The binder covered a patch of a PaaI family thioesterase from Comamonadaceae made up of an exposed strand, a proline-rich loop and parts of the neighbouring helices.

Target sequence: MSASHSVPDSAALPGLSGPLPPFLQTVGMRNLVVADGQASIELDFDAAVHANGIGVAHGGVLCTLLDVVMGYAAYAWPANPGPIVTVNQNVQFINAMRGPVRVRGWVVNGGKSMVFCSAEVLDQADNSIAIGQGAFKKIALNRGGRFEINGVS

Starting minibinder, 64 residues: GIETVDHKGYEIIYDKDDDDSLMLIKKKNKNKFVIVNKSDVLKNAKNLKEFLDAAVKLAEELLK

Predicted starting complex, target first:
């Protein structure tokens, strides 16, 4: 039974100043934790959702995990908190993802307009699955706390 | 619909009508929060108070 009466353009998340992030749910990411320029998230491997043509997690899943944790780390950086957009990332794929992973990201440094982060994906035995580095640009919010992306092109 | 509730120092935002949705639990006056599955909170709650208490407990465990 579905009761979909909550289809709003105004489902803003206070503190995030934007829509609920449905992509986390779509990918199956869980237990997002964000604090003090750091973020972590978990993903259980589901071959029906995540697998590529040879049966391991698609590289895009790893790229997504790294982007999400770095982006939230940048969002929650105490020296300059607030919304961001991804400018770029670099990813090193080290081992195939065949099972559950833990992911963490953290701010390395930044300034008024840019924040630079690192991240890693680890399996249950703490083996490195992927590592990443990314740059994020601070953006302005519109009035009322709604999320708005400026200057992205 | 979306509910926003202040409970024990947290702002809790959830969809009261969708048990399969995500929910946000933000520590007030801090830039600290978690996003979890509503179902993970519901499994230990029999009423609204227990649900809100479970949400805060989960957030405290994760933010530790």
């Amino acid at each position: 039974m579905s009761a979909s009466h909550s289809v709003p353009d105004s489902a803003a998340l206070p503190g995030l100043s934007g829509p609920l992030p449905p992509f986390l749910q779509t990918v199956g990411m869980r237990n997002l934790v964000v604090a003090d320029g750091q973020a972590s998230i978990e993903l259980d491997f589901d071959a029906a959702v995540h697998a590529n043509g040879i049966g391991v997690a698609h590289g895009g899943v790893l790229c997504t995990l790294l982007d999400v944790v770095m982006g939230y780390a940048a969002y929650a950086w105490p020296a300059n908190p607030g919304p961001i957009v991804t400018v770029n990332q670099n990813v090193q794929f080290i081992n195939a993802m065949r099972g559950p992973v833990r992911v963490r990201g953290w701010v390395v440094n930044g300034g008024k307009s840019m924040v630079f982060c690192s991240a890693e994906v680890l399996d249950q035995a703490d083996n490195s699955i992927a590592i990443g580095q990314g740059a994020f640009k601070k953006i302005a919010l519109n009035r009322g706390g709604r999320f708005e992306i400026n200057g992205v092109s | 619909g979306i509910e926003t509730v202040d409970h024990k120092g947290y702002e809790i935002i959830y969809d009261k009508d969708d048990d399969d949705s995500l929910m946000l639990i933000k520590k007030k006056n801090k830039n600290k929060f978690v996003i979890v599955n509503k179902s993970d909170v519901l499994k230990n709650a029999k009423n609204l108070k227990e649900f809100l208490d479970a949400a805060v407990k989960l957030a405290e465990e994760l933010l530790k």

At the start, binder residues F33 to I35 lay along the target strand, with backbone hydrogen bonds to target V34 and L32. Nearby, binder K32 formed a salt bridge with target D36, and binder D20 and L22 met target Q25. All structures and binding effects here were computed, and none was measured in the laboratory.

Each round was compared with the parent sequence, the best design up to that point, and only improvements were carried forward. All mutations were in the binder.

## Round 1: S21Y

Binder S21, in a loop, only grazed target Q25. Binding under S21Y was predicted to be roughly preserved, and the parent sequence stayed. The tyrosine packed against target L20 and Q25, the binder shifted, and its D40 gained a salt bridge to target R30. The added contacts brought no clear benefit.

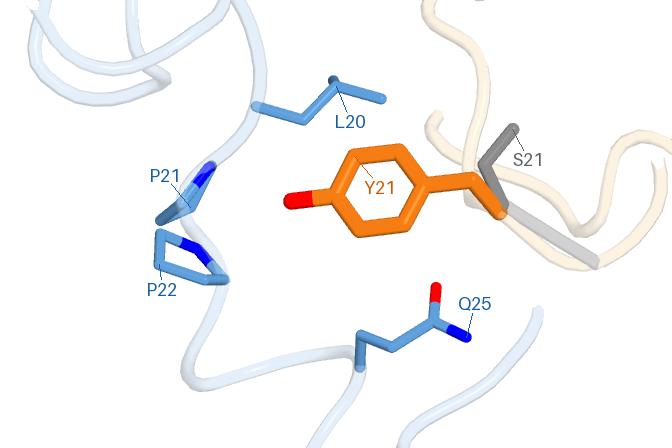
S21Y near target L20, P21, P22 and Q25, with the old binder laid onto the new pose (old side chain gray, new one orange, target residues blue). Only one of the repeated predictions is pictured each time, with dashes for its possible hydrogen bonds; the text counts only contacts that most of the models share.

## Round 2: F33Y/I35L

Binder F33 packed against target V34, Y72 and Y75, and binder I35 against target P21 and L32. Predicted binding went down sharply with F33Y/I35L. No reliable binding position emerged. Both side chains of the paired strand had changed at once, so this round could not separate their effects.

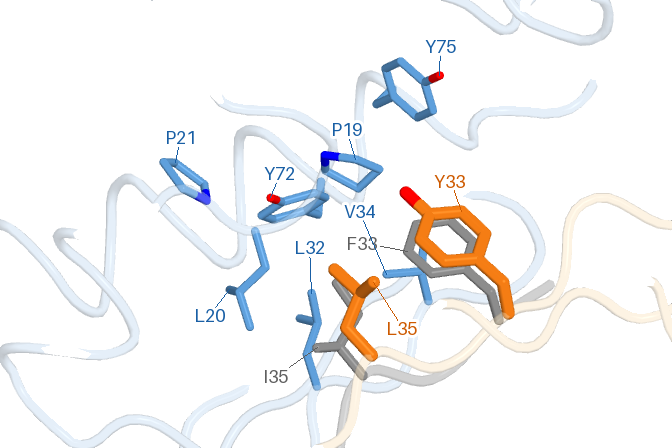
F33Y/I35L with target P21, L32, V34, Y72 and Y75.

## Round 3: E11K/D20G

Binder E11 had no lasting target contact, while the backbone of D20 hydrogen-bonded to target Q25. E11K/D20G was flagged for a large predicted affinity loss. K11 just brushed target A11, and G20 lost the bond. The binder shifted, gaining hydrogen bonds to target L20 and D36 but losing packing on Q25 and P21. Glycine may have loosened the loop, although the charge reversal could also have contributed.

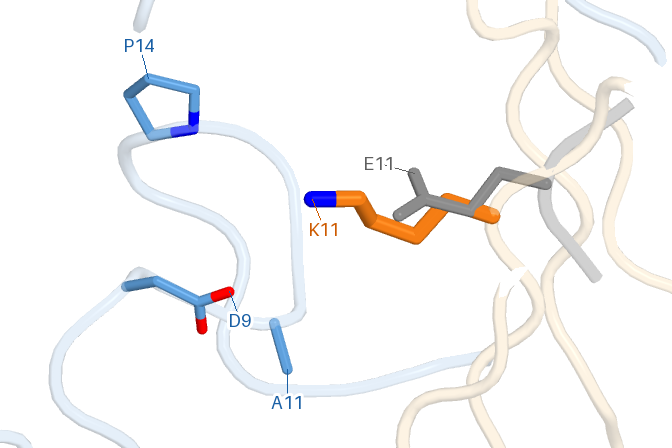
E11K with target D9, A11 and P14.

## Round 4: F33Q

Here the binder's F33 ring, which lay against target V34, Y72 and Y75, was replaced alone. The F33Q variant was predicted to lose much of its affinity. It could not be placed on the target with confidence. A polar amide was probably a poor substitute for a flat, nonpolar ring among a valine and two tyrosines.

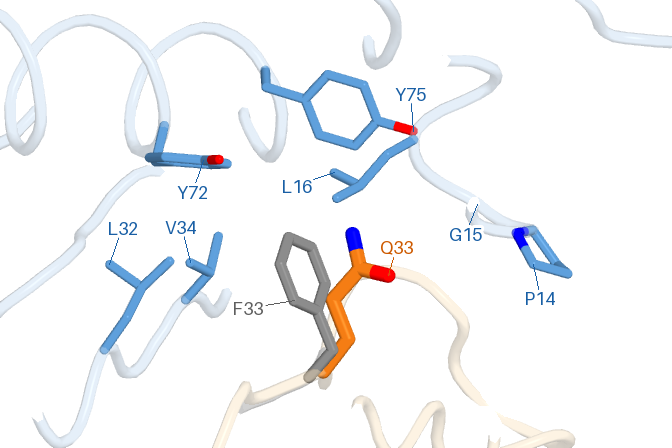
F33Q, laid onto the earlier design's pose, near target L32, V34, Y72 and Y75.

## Round 5: L22A/F33M

Binder L22 rested on target Q25, and F33 on the target's valine and tyrosine cluster. Modelled binding under L22A/F33M was severely impaired, with no dependable pose. Alanine shortened one side chain and methionine made the other more flexible, which may have weakened two parts of the interface together.

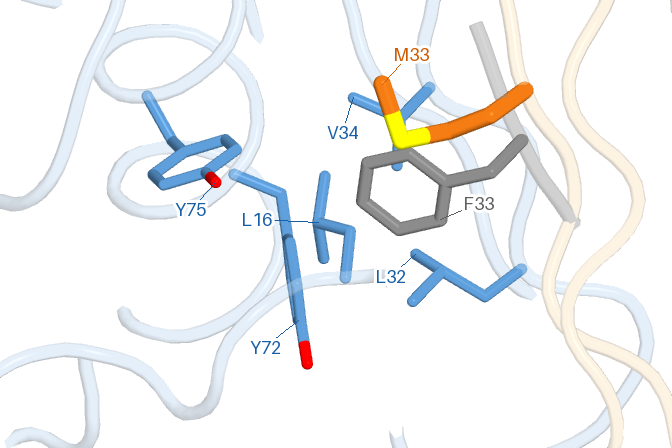
F33M with target L16, L32, V34, Y72 and Y75.

## Round 6: K26H/I35Y

Binder K26 made no steady contact, whereas I35 sat against target P21 and L32. With K26H/I35Y, computed binding fell steeply. The model found no convincing placement. Tyrosine may have been too bulky for the space beside the proline, but its effect was not tested apart from the histidine.

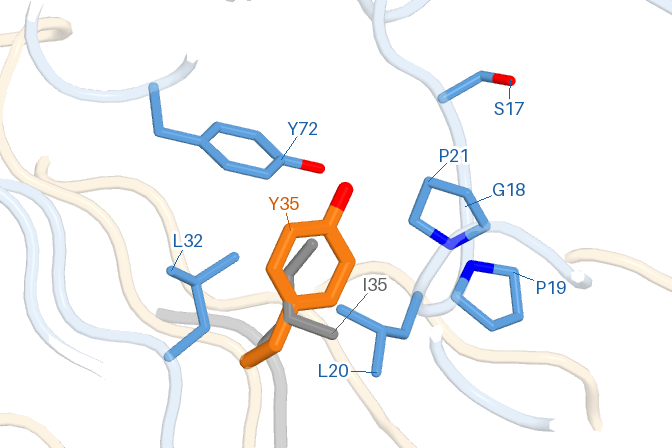
I35Y with target P19, L20, P21, L32 and Y72.

## Round 7: D15S/M23V

Binder D15 and M23 were strand residues without steady target contacts. D15S/M23V was flagged for a predicted affinity gain and became the parent sequence. S15 stayed clear of the target, V23 lightly touched target L20, and binder L62 picked up packing on target N31. These small changes explained little. Valine favors strands and may have steadied the binder's sheet, but neither mutation was tested alone.

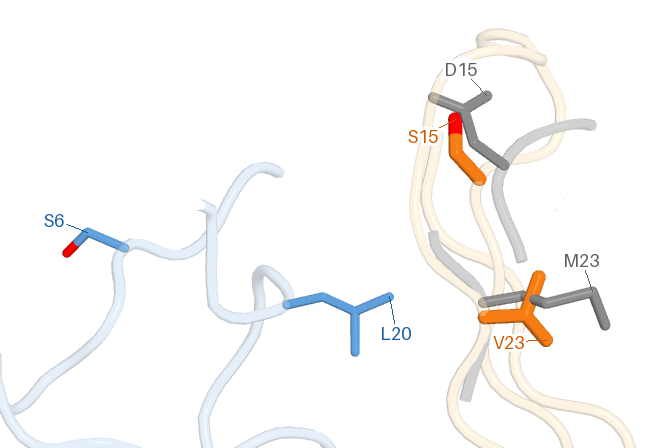
D15S/M23V with target S6 and L20.

## Round 8: L24K

Binder L24, on a strand, made only glancing contact with target P14 and L20. The L24K variant was expected to gain affinity, and it was carried forward on top of D15S/M23V. The lysine merely brushed target L20, so the contacts did not account for the gain. A charged side chain may have suited this marginal position better than a hydrophobic one with little to pack against.

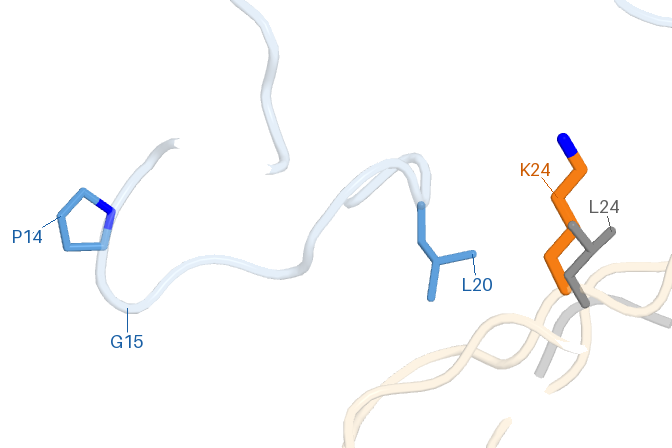
L24K with target P14, G15 and L20.

## Round 9: F33Y

F33Y on its own added a hydroxyl to the binder ring that contacted target V34, Y72 and Y75. Binding was predicted to be greatly impaired. Y33 kept its backbone bond and packing with target V34 but lost both tyrosines. Binder L22 gained target P19, while binder D20 lost its bond to Q25 and binder N31 left target A76. The site apparently had no suitable place for the hydroxyl, which could also explain round 2.

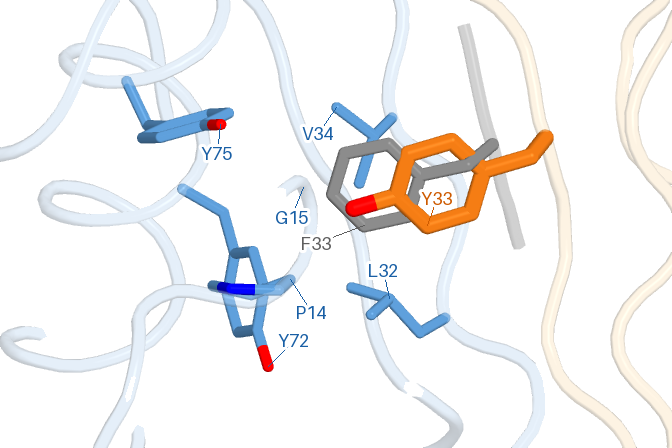
F33Y with target L32, V34, Y72 and Y75.

## Round 10: S21Q/K32L

Binder S21 skimmed target Q25, and binder K32 packed on target A35 while pairing with D36. Predicted binding dropped heavily under S21Q/K32L. Leucine kept the A35 contact but could not form the salt bridge. The backbone bond to Q25 passed from binder D20 to Q21, and binder L62 came off target V33. Either the missing charge or the rearranged loop could have been responsible.

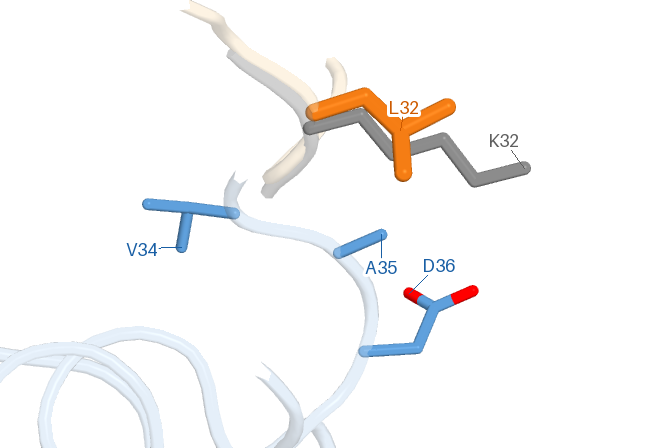
K32L with target V34, A35 and D36.

## Round 11: I2V/S21I

In the parent sequence, binder I2 packed on target P19, and S21 hardly reached Q25. I2V/S21I was flagged for a large loss of predicted affinity. The shorter V2 left P19 and only grazed target L20. I21 packed on Q25, but the bond from binder D20 disappeared. The new packing apparently could not offset the two lost contacts.

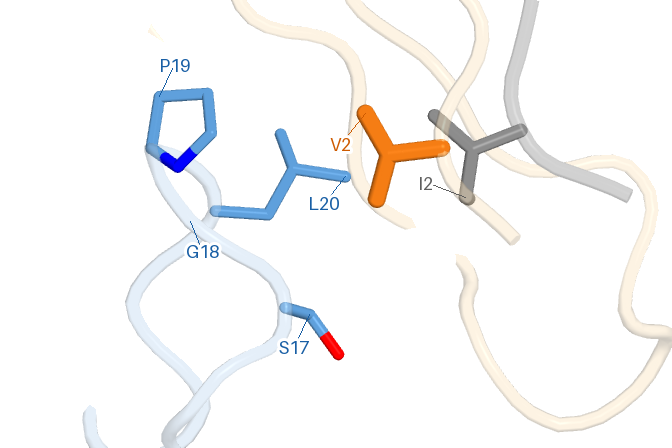
I2V with target S17, G18, P19 and L20.

## Round 12: I35L

Binder I35 now packed against target P21, L24 and L32. The I35L variant was predicted to lose affinity. Leucine kept P21 and L32 and added a backbone bond to target N31, but no longer reached target L24. Since the two side chains are isomers, shape probably mattered: isoleucine branches next to the backbone, which suits a strand, and it seemed to fit this hollow better.

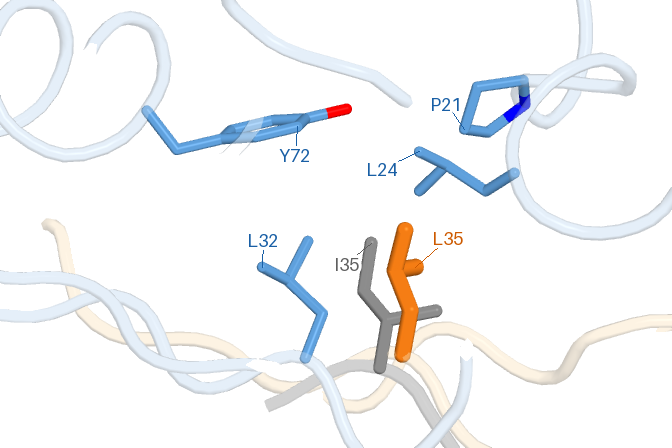
I35L with target P21, L24, L32 and Y72.

## Round 13: K30T/L62M

Binder K30 sat in a loop with no stable contact, and L62, on the second helix, packed on target V33. Computed binding improved under K30T/L62M, and both mutations joined the parent sequence. T30 remained off the target, while M62 packed on both target N31 and V33. Methionine's longer reach was a plausible cause, though an indirect effect of the threonine could not be excluded.

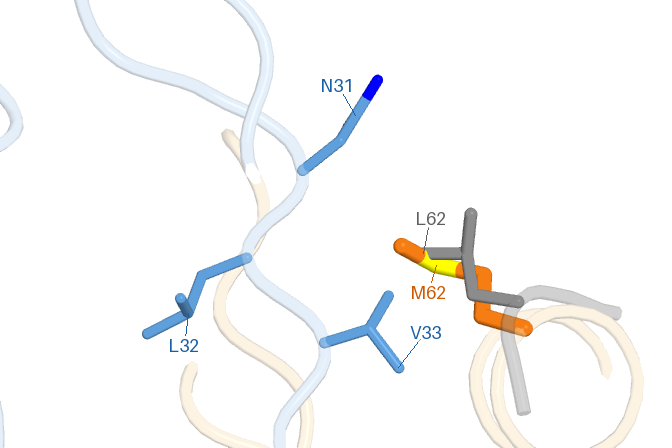
L62M with target N31, L32 and V33.

## Round 14: F33I/V34A

Binder F33 contacted target V34, Y72 and Y75, and binder V34 packed on target V33. Modelled binding went far down with F33I/V34A. The binder took a different pose, in which both new residues made only faint contacts and position 33 lost its backbone bond. Shrinking two adjacent side chains probably left too little packing to hold the strand in place.

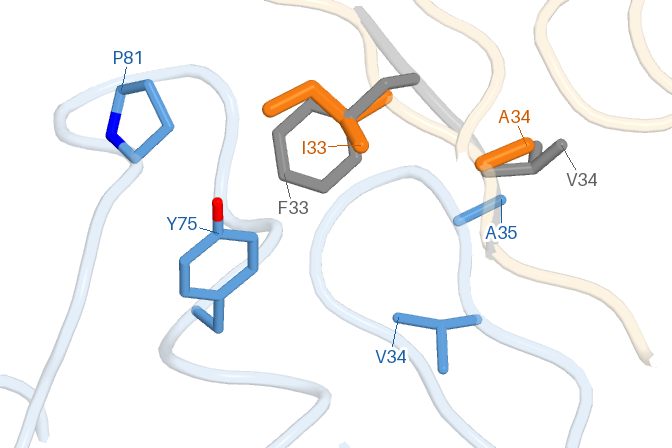
F33I/V34A near target V34, A35, Y75 and P81, with the old binder laid onto the new pose.

## Round 15: D20Q/K32L

Binder D20 bonded to target Q25 through its backbone, and K32 met target A35 and D36. D20Q/K32L was flagged for a predicted affinity loss. Q20 kept the backbone bond and leucine kept the A35 packing, but the salt bridge was gone. Together with round 10, this suggested that the positive charge mattered, although K32L was never tested alone.

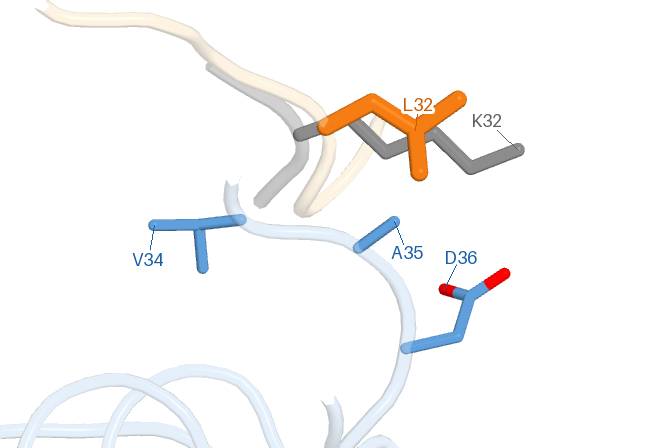
K32L beside target V34, A35 and D36.

## Round 16: L22Q

Binder L22 lay against target Q25. The L22Q variant was expected to keep about the affinity of the parent sequence and was not adopted. Glutamine retained that packing and added a hydrogen bond to the backbone of target M29. The new bond may only have repaid the cost of taking an amide out of water.

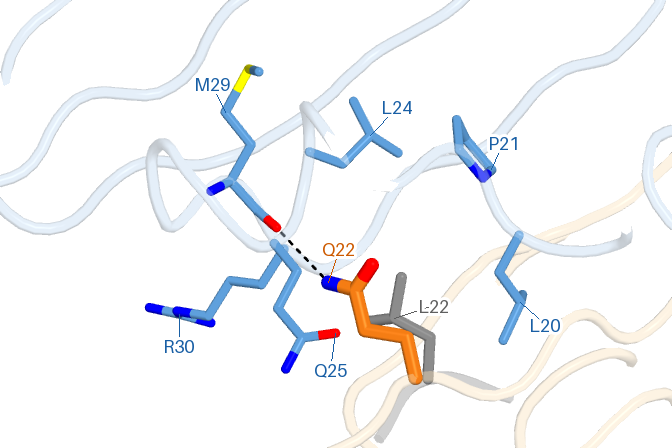
L22Q with target L24, Q25, M29 and R30.

## Round 17: F33M/I35V

Binder F33 packed on target V34, Y72 and Y75, and I35 on target P21, L24 and L32. Binding under F33M/I35V was predicted to be impaired. M33 kept target V34 and Y72 but missed Y75. V35 kept L32 and traded P21 and L24 for P19 and L20. Both retained backbone bonds, and other binder residues gained packing on P19 and Y75, but the D20 bond to Q25 was lost. The slimmer side chains probably fitted less closely.

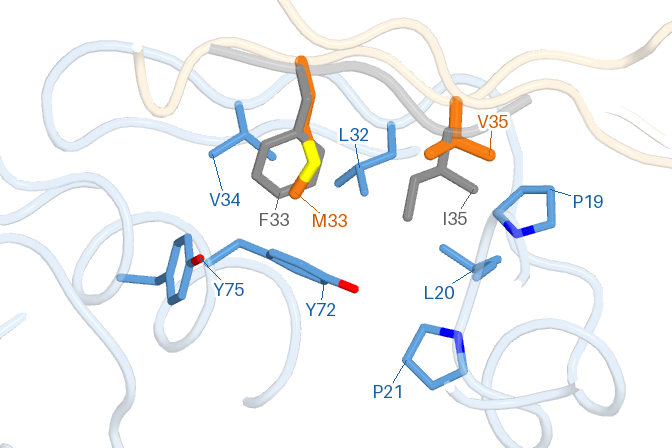
F33M/I35V with target P19, L20, P21, L32, V34, Y72 and Y75.

## Round 18: K8G

Binder K8 was a loop residue with no steady target contact. Predicted binding stayed about level with K8G, and the parent sequence was kept. Glycine made no contact either, as fitted a position away from the interface.

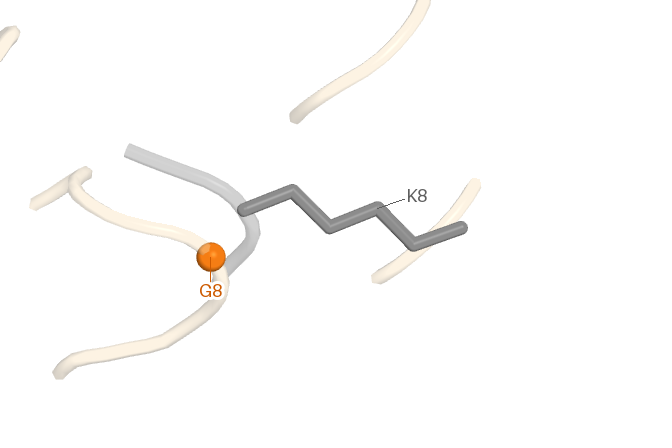
K8G, with no target residue close enough to be drawn.

## Round 19: S21T/L22K

Binder S21 lightly touched target Q25, and L22 packed against it. S21T/L22K was flagged for a loss of computed affinity. T21 made no steady contact, while K22 moved to target P19 and L20 and bonded to the M29 backbone. Despite extra packing elsewhere on target G18, P19 and Y75, binder D20 lost its bond to Q25. Letting go of Q25 may have outweighed the gains.

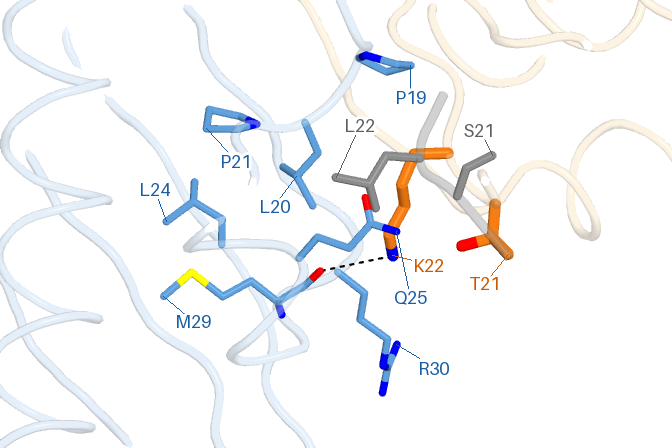
S21T/L22K with target P19, L20, Q25 and M29.

## The resulting design

The best design came from round 13 and carried D15S/M23V/L24K/K30T/L62M. It was predicted to bind far better than the start, with a confidently modelled interface.

Final sequence: GIETVDHKGYEIIYSKDDDDSLVKIKKKNTNKFVIVNKSDVLKNAKNLKEFLDAAVKLAEEMLK

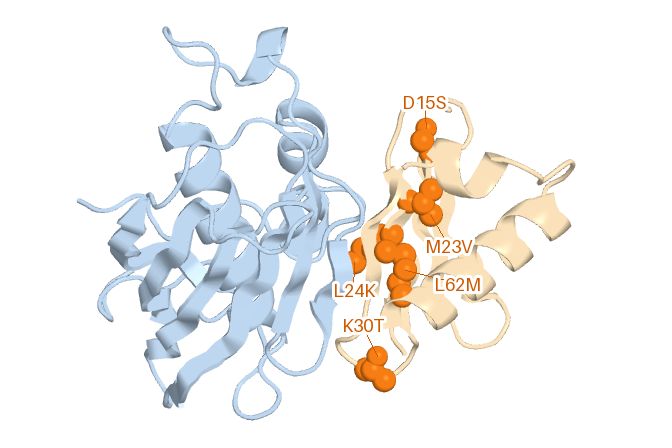
The whole final complex, with the target pale blue, the binder pale orange and the side chains that differ from the start as orange spheres.

## What the target wanted

The predictions favored a binder strand paired with target L32 and V34, carrying phenylalanine at 33 against target V34, Y72 and Y75, and isoleucine at 35 against target P21, L24 and L32. Every variant that altered either position fared worse, even the conservative F33Y and I35L.

Around that strand, the favored design had a positive side chain at 32 for target D36, valine at 34 and methionine at 62 over target V33, and isoleucine at 2 on target P19. These preferences rested on paired mutations and were less certain. Target Q25 was best met by a backbone bond from binder position 20 and by leucine or glutamine at 22. At the margin, lysine was preferred to leucine at binder position 24.

The changes to avoid were polar groups at 33, reshaping 35, removing the charge at 32, and trading the Q25 bond for extra packing nearby. Added contacts alone did not reliably improve predicted binding, and the gains all came from the edges of the interface or beyond, with the central strand left intact.